# Minibinder substitutions against a bacterial 4Fe-4S cluster-binding domain-containing protein

The target was a bacterial 4Fe-4S cluster-binding domain-containing protein, possibly just one domain of it.

Target sequence: MNVAATQYSGKYRALEIYVSGCKGPHCPGCHNSEIWDFDCGTKFDEDMAKFILTKIHLFDNMIDRIWVLGGEPLDQDTGDLSCLFEMLIRTGKEIWLFTRYELKDVPEFILAKCSYVKSGRYDETMVEEKEMYGVTLGSSNQTIYKRGYDY

Its site combined a helical stretch (Lys50, Phe51, Thr54, Lys55, His57, Leu58, Phe59, Asn61, Met62) with strand residues Thr6, Gln7, Tyr8 and Arg13, plus nearby Gly10. An 80-residue helical minibinder served as the first running best.

Starting binder: MKTVVQLALQFVEDAEDILEEYAKENYSYDPDEVKKFVFKKLKERFSKEEILKVYKAGEEKNEEGAKMVKDFLKEILEEQ

Predicted complex (target, then binder):
Amino acid sequence: MNVAATQYSGKYRALEIYVSGCKGPHCPGCHNSEIWDFDCGTKFDEDMAKFILTKIHLFDNMIDRIWVLGGEPLDQDTGDLSCLFEMLIRTGKEIWLFTRYELKDVPEFILAKCSYVKSGRYDETMVEEKEMYGVTLGSSNQTIYKRGYDY
Amino acid sequence: MKTVVQLALQFVEDAEDILEEYAKENYSYDPDEVKKFVFKKLKERFSKEEILKVYKAGEEKNEEGAKMVKDFLKEILEEQ
């Protein structure tokens, strides 16, 4: 698994972690097409883990949540993804998973660490802006599930 | 002369860049020491007046850019 980028988002008070790679078929109008390649970005190893934790420490009072997104998190090596989520849960921050797959497709050991899951492919034939849990969704087939309320 | 919002965005961007540069050049580092280093570099890049201007704007007004960094800037202002 490679990390394409990390970015602080002031609008959402979130540290965004973009994983590289998406198996497709790719969603029409995807804003992250540059990171569909599994080989882009930097390997998620001990040095990358340390960098991410250091950045979370640096921005601690600016971060309310961590977003795991990018290409497709659920298309990653299960061991690497598990290590990422085990590291992130120790920070005490909310963890959001953004996936094109459905809630039922999220492995239980990942789901157990999520505070929110945004599911569903962007579908340009079903364009509808709506807001859930402070996040704007682009199509009516997308939704957000909150742990302890929606699952 | 930069606006409050432009300064706030630049604070965040510069902090991320400084951290990335430090991590590339230093194989082993303590997160607390890196944080002190980043704060020192930000104080070199931005005047105290600029830091206070953005901090006060975030404290007094609900402006998304300035409010975003308010607590971060408070921490910088409290550090020697």
């Amino acid at each position: 698994m490679n990390v394409a980028a990390t970015q602080y988002s002031g609008k959402y008070r979130a540290l965004e972690i973009y994983v590289s790679g998406c198996k497709g078929p790719h969603c029409p109008g995807c804003h992250n097409s540059e990171i569909w390649d599994f080989d882009c970005g930097t390997k998620f190893d001990e040095d990358m883990a340390k960098f991410i934790l250091t950045k979370i420490h640096l921005f601690d009072n600016m971060i309310d949540r961590i977003w795991v997104l990018g290409g497709e998190p659920l298309d990653q090596d299960t061991g690497d993804l598990s290590c990422l989520f085990e590291m992130l849960i120790r920070t005490g921050k909310e963890i959001w998973l953004f996936t094109r797959y459905e809630l039922k497709d999220v492995p239980e050991f990942i789901l157990a660490k999520c505070s929110y899951v945004k599911s569903g492919r962007y579908d340009e034939t079903m364009v509808e802006e709506k807001e859930m849990y402070g996040v704007t969704l682009g199509s009516s087939n997308q939704t957000i599930y909150k742990r302890g309320y929606d699952y | 002369m930069k606006t409050v919002v432009q300064l706030a965005l630049q604070f965040v961007e510069d902090a991320e860049d400084i951290l990335e540069e430090y991590a590339k050049e230093n194989y082993s580092y303590d997160p607390d020491e890196v944080k002190k280093f980043v704060f020192k570099k930000l104080k070199e890049r931005f005047s105290k007046e600029e830091i206070l201007k953005v901090y006060k704007a975030g404290e007094e007004k609900n402006e998304e850019g300035a409010k975003m960094v308010k607590d971060f800037l408070k921490e910088i202002l409290e550090e020697q």

All structures and binding changes here were computed, not observed.

## 1. E16K+D32E+K35L+K36E

Binder Glu16 hydrogen-bonded to the target's Tyr8 backbone, salt-bridged Lys55 and packed against Phe59. Binder Asp32 hydrogen-bonded to target His57, Lys35 touched target His57 and Leu58, and Lys36 had no lasting contact. The variant was predicted to bind far worse. No reliable pose emerged. Placing a positive charge beside target Lys55 may have contributed, but was not tested alone.

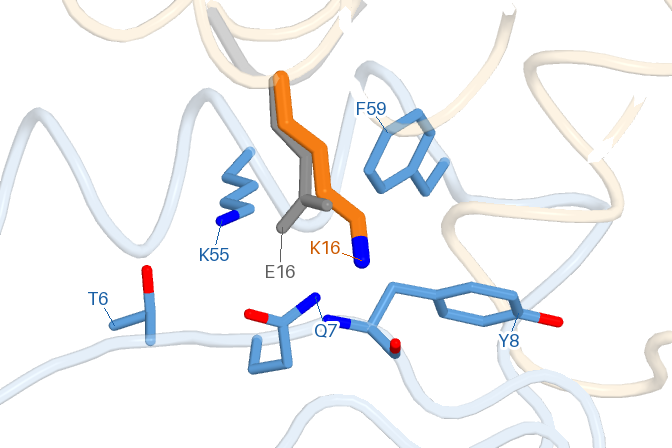
E16K overlaid on the earlier pose near target Tyr8, Lys55 and Phe59, with the old side chain gray, the new one orange and target residues blue. Dashes in these pictures mark polar contacts in a single prediction; some don't hold up in repeat predictions, and the text doesn't count them.

## 2. E20H+Y29R+M68L+F72D

Binder Glu20 touched target Phe51, Tyr29 touched Lys50, Met68 lay against Tyr8 and Gly10, and Phe72 covered Leu58, Phe59 and Met62. This combination severely impaired modelled binding. Its placement was uncertain. Burying aspartate against a nonpolar patch was one plausible cost among the four changes.

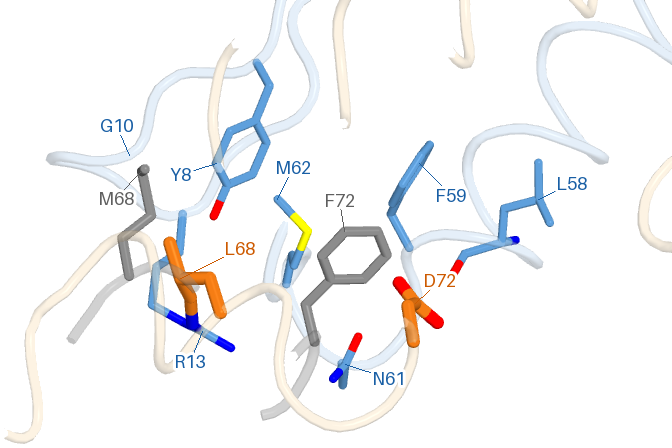
M68L and F72D near target Tyr8, Gly10, Leu58, Phe59 and Met62.

## 3. L19I

Leu19, in the binder's first helix, rested against target Phe51, Lys55 and Leu58. With isoleucine there, the binder was expected to bind much less strongly. The complex could not be modelled with confidence. Since the two residues are isomers, shape probably mattered: isoleucine branches next to the backbone and fits helices less comfortably.

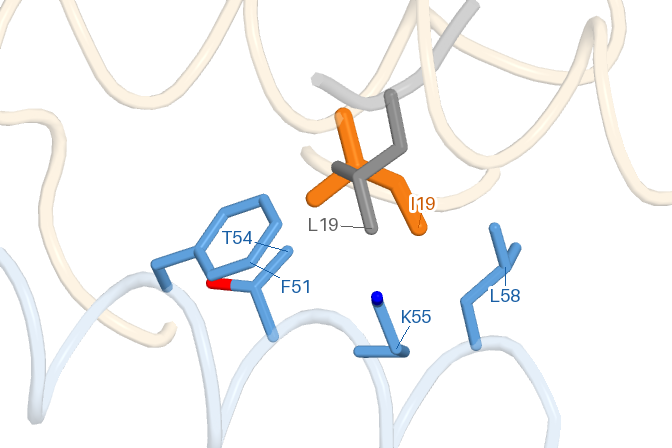
L19I near target Phe51, Thr54, Lys55 and Leu58.

## 4. A15M

Ala15, also in the first helix, touched target Phe59. Per the model, A15M probably lowered affinity. Methionine additionally reached target Leu58 and Met62, and binder Tyr29 gained Phe51. However, binder Glu20 lost target Phe51, and Asp32 and Lys35 lost their contacts with target His57. The extra bulk may have shifted the helices.

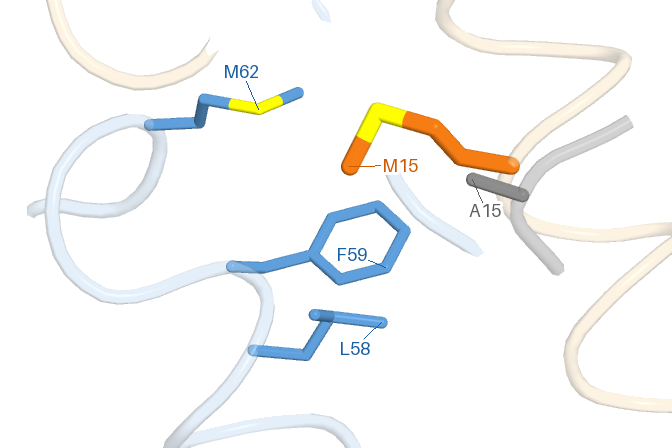
A15M near target Leu58, Phe59 and Met62.

## 5. E75N

Glu75, in the binder's fourth helix, hydrogen-bonded to target Asn61. The E75N variant bound far worse in the prediction. Asparagine only grazed that partner, perhaps because it is shorter and uncharged, although one lost bond hardly explained so large a drop.

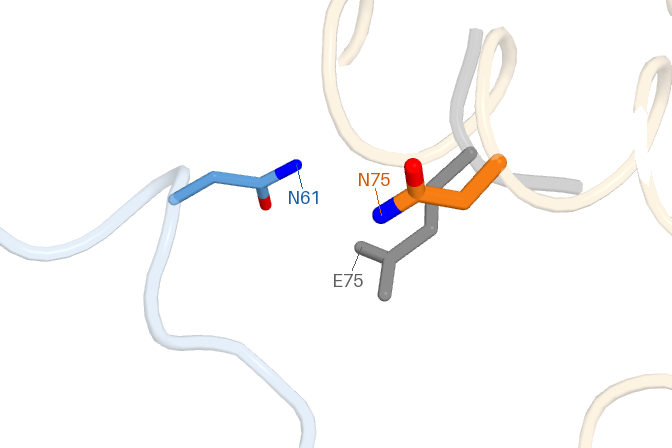
E75N beside target Asn61.

## 6. E16P

Binder Glu16 linked the target's Tyr8 backbone with Lys55 and Phe59. Proline here greatly impaired predicted binding. There was no dependable pose. Proline cannot replace the carboxylate's bonds and lacks a backbone NH, so it likely disturbed the first helix too.

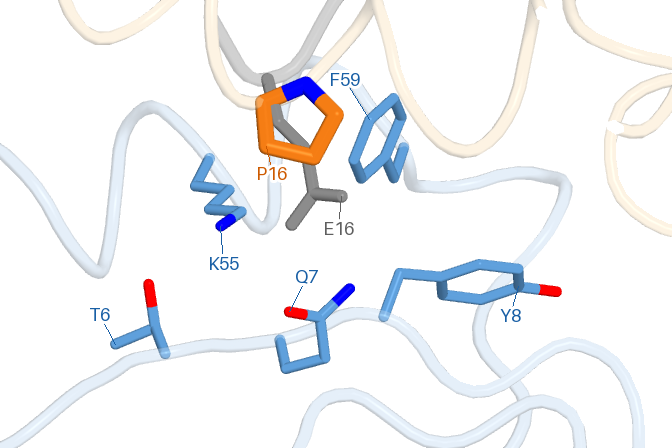
E16P overlaid on the earlier pose near target Tyr8, Lys55 and Phe59.

## 7. A23N+V38L+M68E+E75K

Binder Ala23 touched target Phe51, Val38 touched Leu58, Met68 lay on Tyr8 and Gly10, and Glu75 bonded to Asn61. So edited, the binder was expected to bind less strongly. Asn23 kept its contact, but the other three new residues only brushed the target. Binder Glu16 and Leu19 gained packing, while Pro31, Asp32 and Lys35 lost contacts with target His57. The losses apparently outweighed the gains.

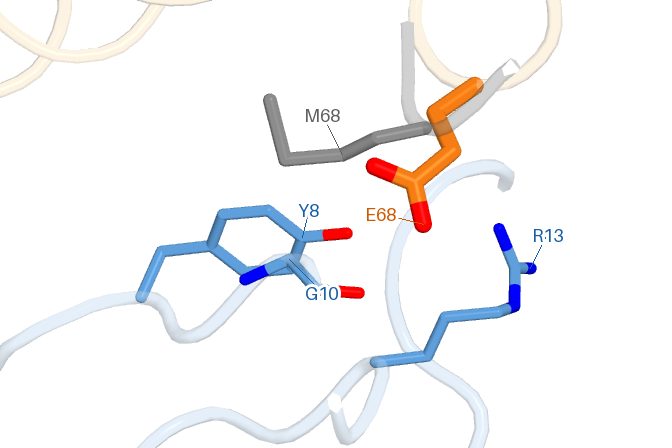
M68E near target Tyr8, Gly10 and Arg13.

## 8. A23F+P31K+D32E+D71S

Binder Ala23 sat against target Phe51, Pro31 and Asp32 engaged His57, and Asp71 packed against Asn61 with a backbone hydrogen bond. Per the model, these substitutions probably cut affinity sharply. No trustworthy pose was found. Crowding by the new phenylalanine and disruption around target His57 were both possible causes.

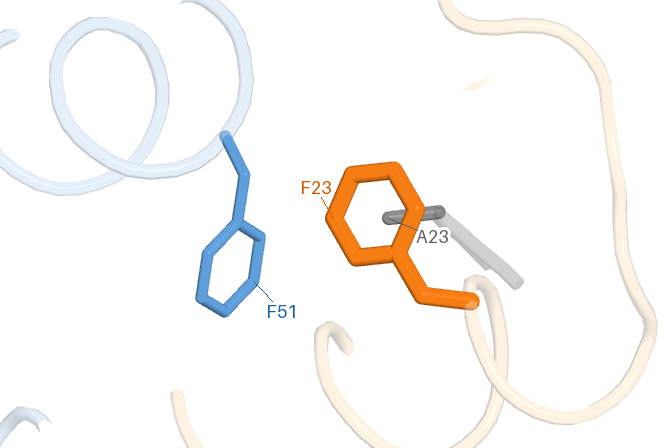
A23F beside target Phe51.

## 9. Y29L

Tyr29, in the loop between the binder's first two helices, touched target Lys50. The Y29L variant was predicted to bind better and became the running best. Leucine kept that contact and added target Phe51. A compact nonpolar side chain probably nestled more easily between the ring and the lysine's hydrocarbon stem.

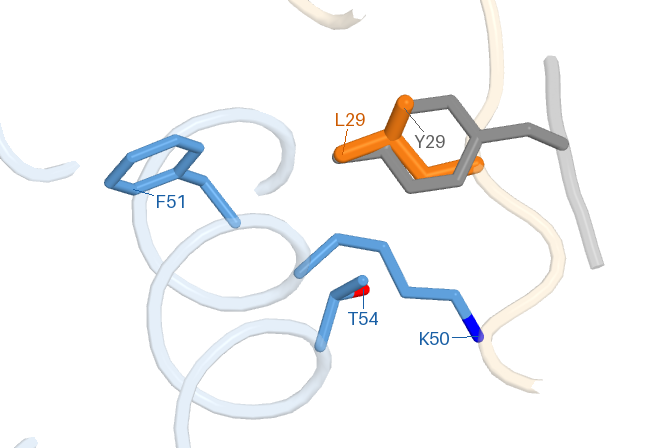
Y29L near target Lys50, Phe51 and Thr54.

## 10. A15L

Binder Ala15 faced target Phe59 with only a methyl group. Leucine here drastically impaired computed binding. The pose became unreliable. Together with A15M, this suggested a tight space in which branched leucine fitted even less well than flexible methionine.

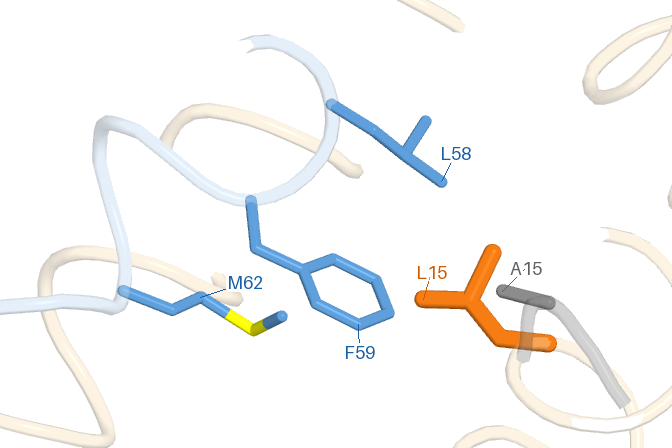
A15L overlaid on the earlier pose near target Leu58, Phe59 and Met62.

## 11. V12P+E16L+F72E+E75F

Binder Val12 touched target Tyr8 and Met62, Glu16 bonded to Tyr8 and Lys55, Phe72 covered Leu58, Phe59 and Met62, and Glu75 bonded to Asn61. With these replaced, the binder was expected to bind far less strongly. Its position was unresolved. A helical proline, lost polar bonds and a buried charge could each have contributed.

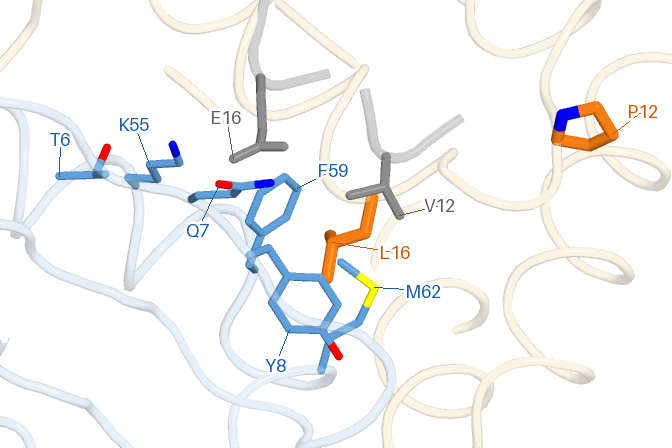
E16L and V12P overlaid on the earlier pose near target Tyr8, Lys55, Phe59 and Met62.

## 12. V12W+V34S+V38M+F72V

Binder Val12 met target Tyr8 and Met62, Val34 met Thr54, Val38 met Leu58, and Phe72 spanned Leu58, Phe59 and Met62. Per the model, this set probably lowered affinity greatly. No convincing complex formed. Resizing several nonpolar residues together may have spoiled their fit.

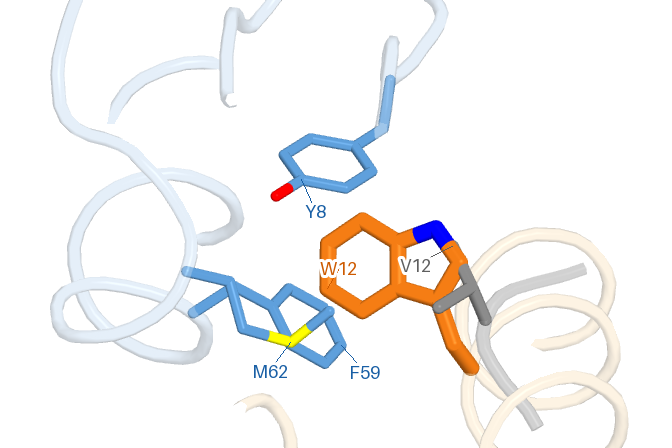
V12W near target Tyr8, Phe59 and Met62.

## 13. D71G

Binder Asp71 packed against target Asn61 and shared a backbone hydrogen bond with it. The D71G variant was predicted to bind about as well, and was not carried forward. Glycine made only faint contact, suggesting that the aspartate contributed little overall.

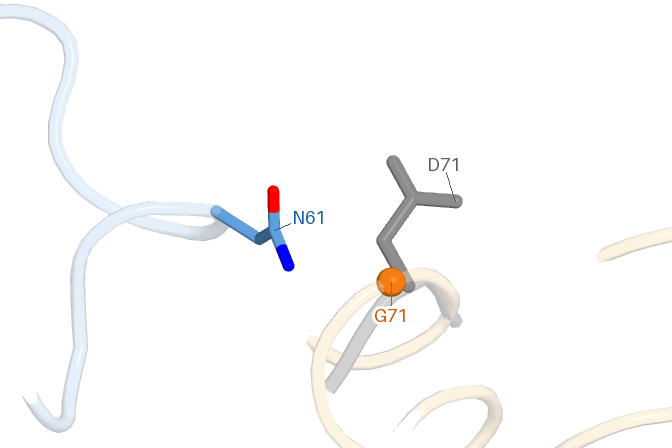
D71G beside target Asn61.

## 14. L19Y+K36R+K53Y+G65A

Binder Leu19 touched target Phe51, Lys55 and Leu58, whereas binder Lys36, Lys53 and Gly65 had no persistent target contacts. The combination improved predicted binding and became the running best, retaining Y29L.

Tyr19 kept leucine's partners, added target Thr54 and hydrogen-bonded to the Phe51 backbone. Binder Glu16 gained packing against target Gln7 and Tyr8, and Glu20 salt-bridged Lys55. Binder Asp32 lost its bond to target His57, and Phe72 lost Leu58. Tyrosine's broad ring and hydroxyl offered a plausible explanation, but were not tested alone. The other three residues stayed off the interface and might have helped indirectly, for example through alanine stabilizing the fourth helix.

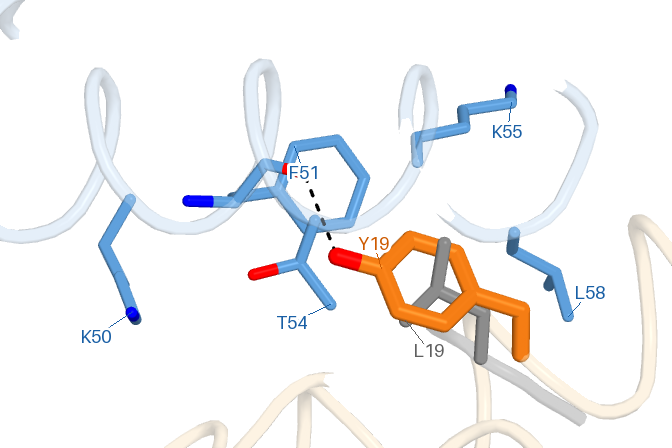
L19Y near target Phe51, Thr54, Lys55 and Leu58.

## 15. E16D+P31H+D32A+K67E

Binder Glu16 engaged target Gln7, Tyr8, Lys55 and Phe59. Binder Pro31 packed against target His57, Asp32 grazed it, and Lys67 grazed target Arg13. After these substitutions, the binder was expected to bind much less strongly. Asp16 retained only the salt bridge, and His31 touched target Thr54 and His57. Ala32 and Glu67 had no lasting contacts, and binder Met68 lost target Tyr8. Aspartate's shorter reach may have contributed.

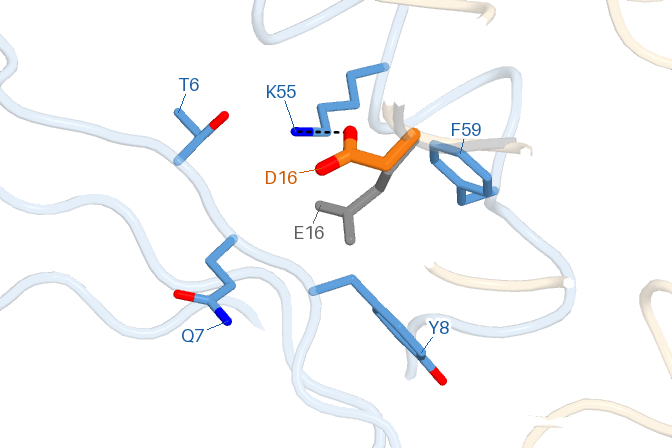
E16D near target Gln7, Tyr8, Lys55 and Phe59.

## 16. L29K+F39H+D71W+F72Y

Binder Leu29 touched target Lys50, Phe51 and Thr54, while Phe39 had no regular contact. Binder Asp71 and Phe72 made backbone hydrogen bonds with target Asn61, and Phe72 also covered Phe59 and Met62. Per the model, this mutant probably lost much of its affinity. Lys29 lost its contacts, perhaps repelled by target Lys50, and His39 made none. Yet Trp71 and Tyr72 kept theirs, Tyr72 added packing on target Leu58 and Asn61, and binder Asp32 regained its bond to His57. Contacts thus explained the drop only partly.

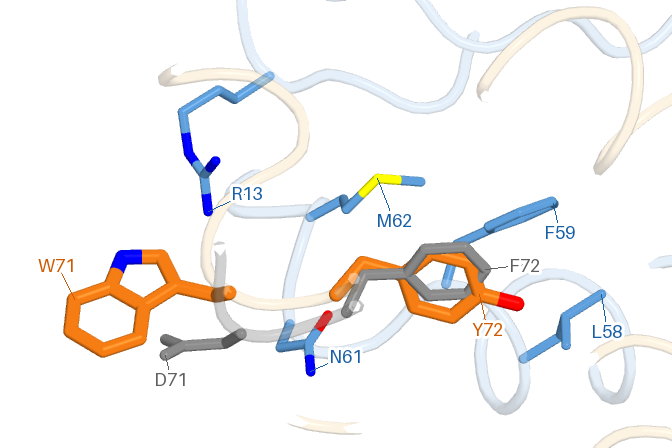
F72Y and D71W near target Leu58, Phe59, Asn61 and Met62.

## What the target favored

The overall best was mutant 14, carrying L19Y+Y29L+K36R+K53Y+G65A. It had a confidently modelled interface and was predicted to bind far better than the start.

Final binder: MKTVVQLALQFVEDAEDIYEEYAKENYSLDPDEVKRFVFKKLKERFSKEEILYVYKAGEEKNEEAAKMVKDFLKEILEEQ

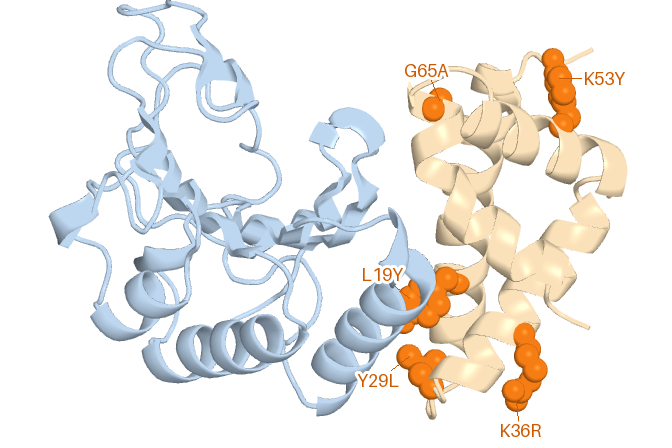
The final complex, with the target pale blue, the binder pale orange and side chains differing from the start as orange spheres.

The predictions favored nonpolar coverage of the target's helical face. Binder position 29 suited leucine against target Lys50 and Phe51, position 19 accommodated tyrosine along Phe51 to Leu58, and position 15 preferred small alanine against Phe59. Binder Val12, Val34, Val38, Met68 and Phe72 supplied further packing, though they were only changed in groups.

Among polar contacts, the predictions favored glutamate at binder position 16, bridging the target's Tyr8 backbone and Lys55, and at 75, reaching target Asn61. Binder Asp71 appeared dispensable. They disfavored bulk at binder position 15, isoleucine at 19, proline at 16 and asparagine at 75, with weaker, combination-only evidence against positive charge at 16 or 29 and acids at 72.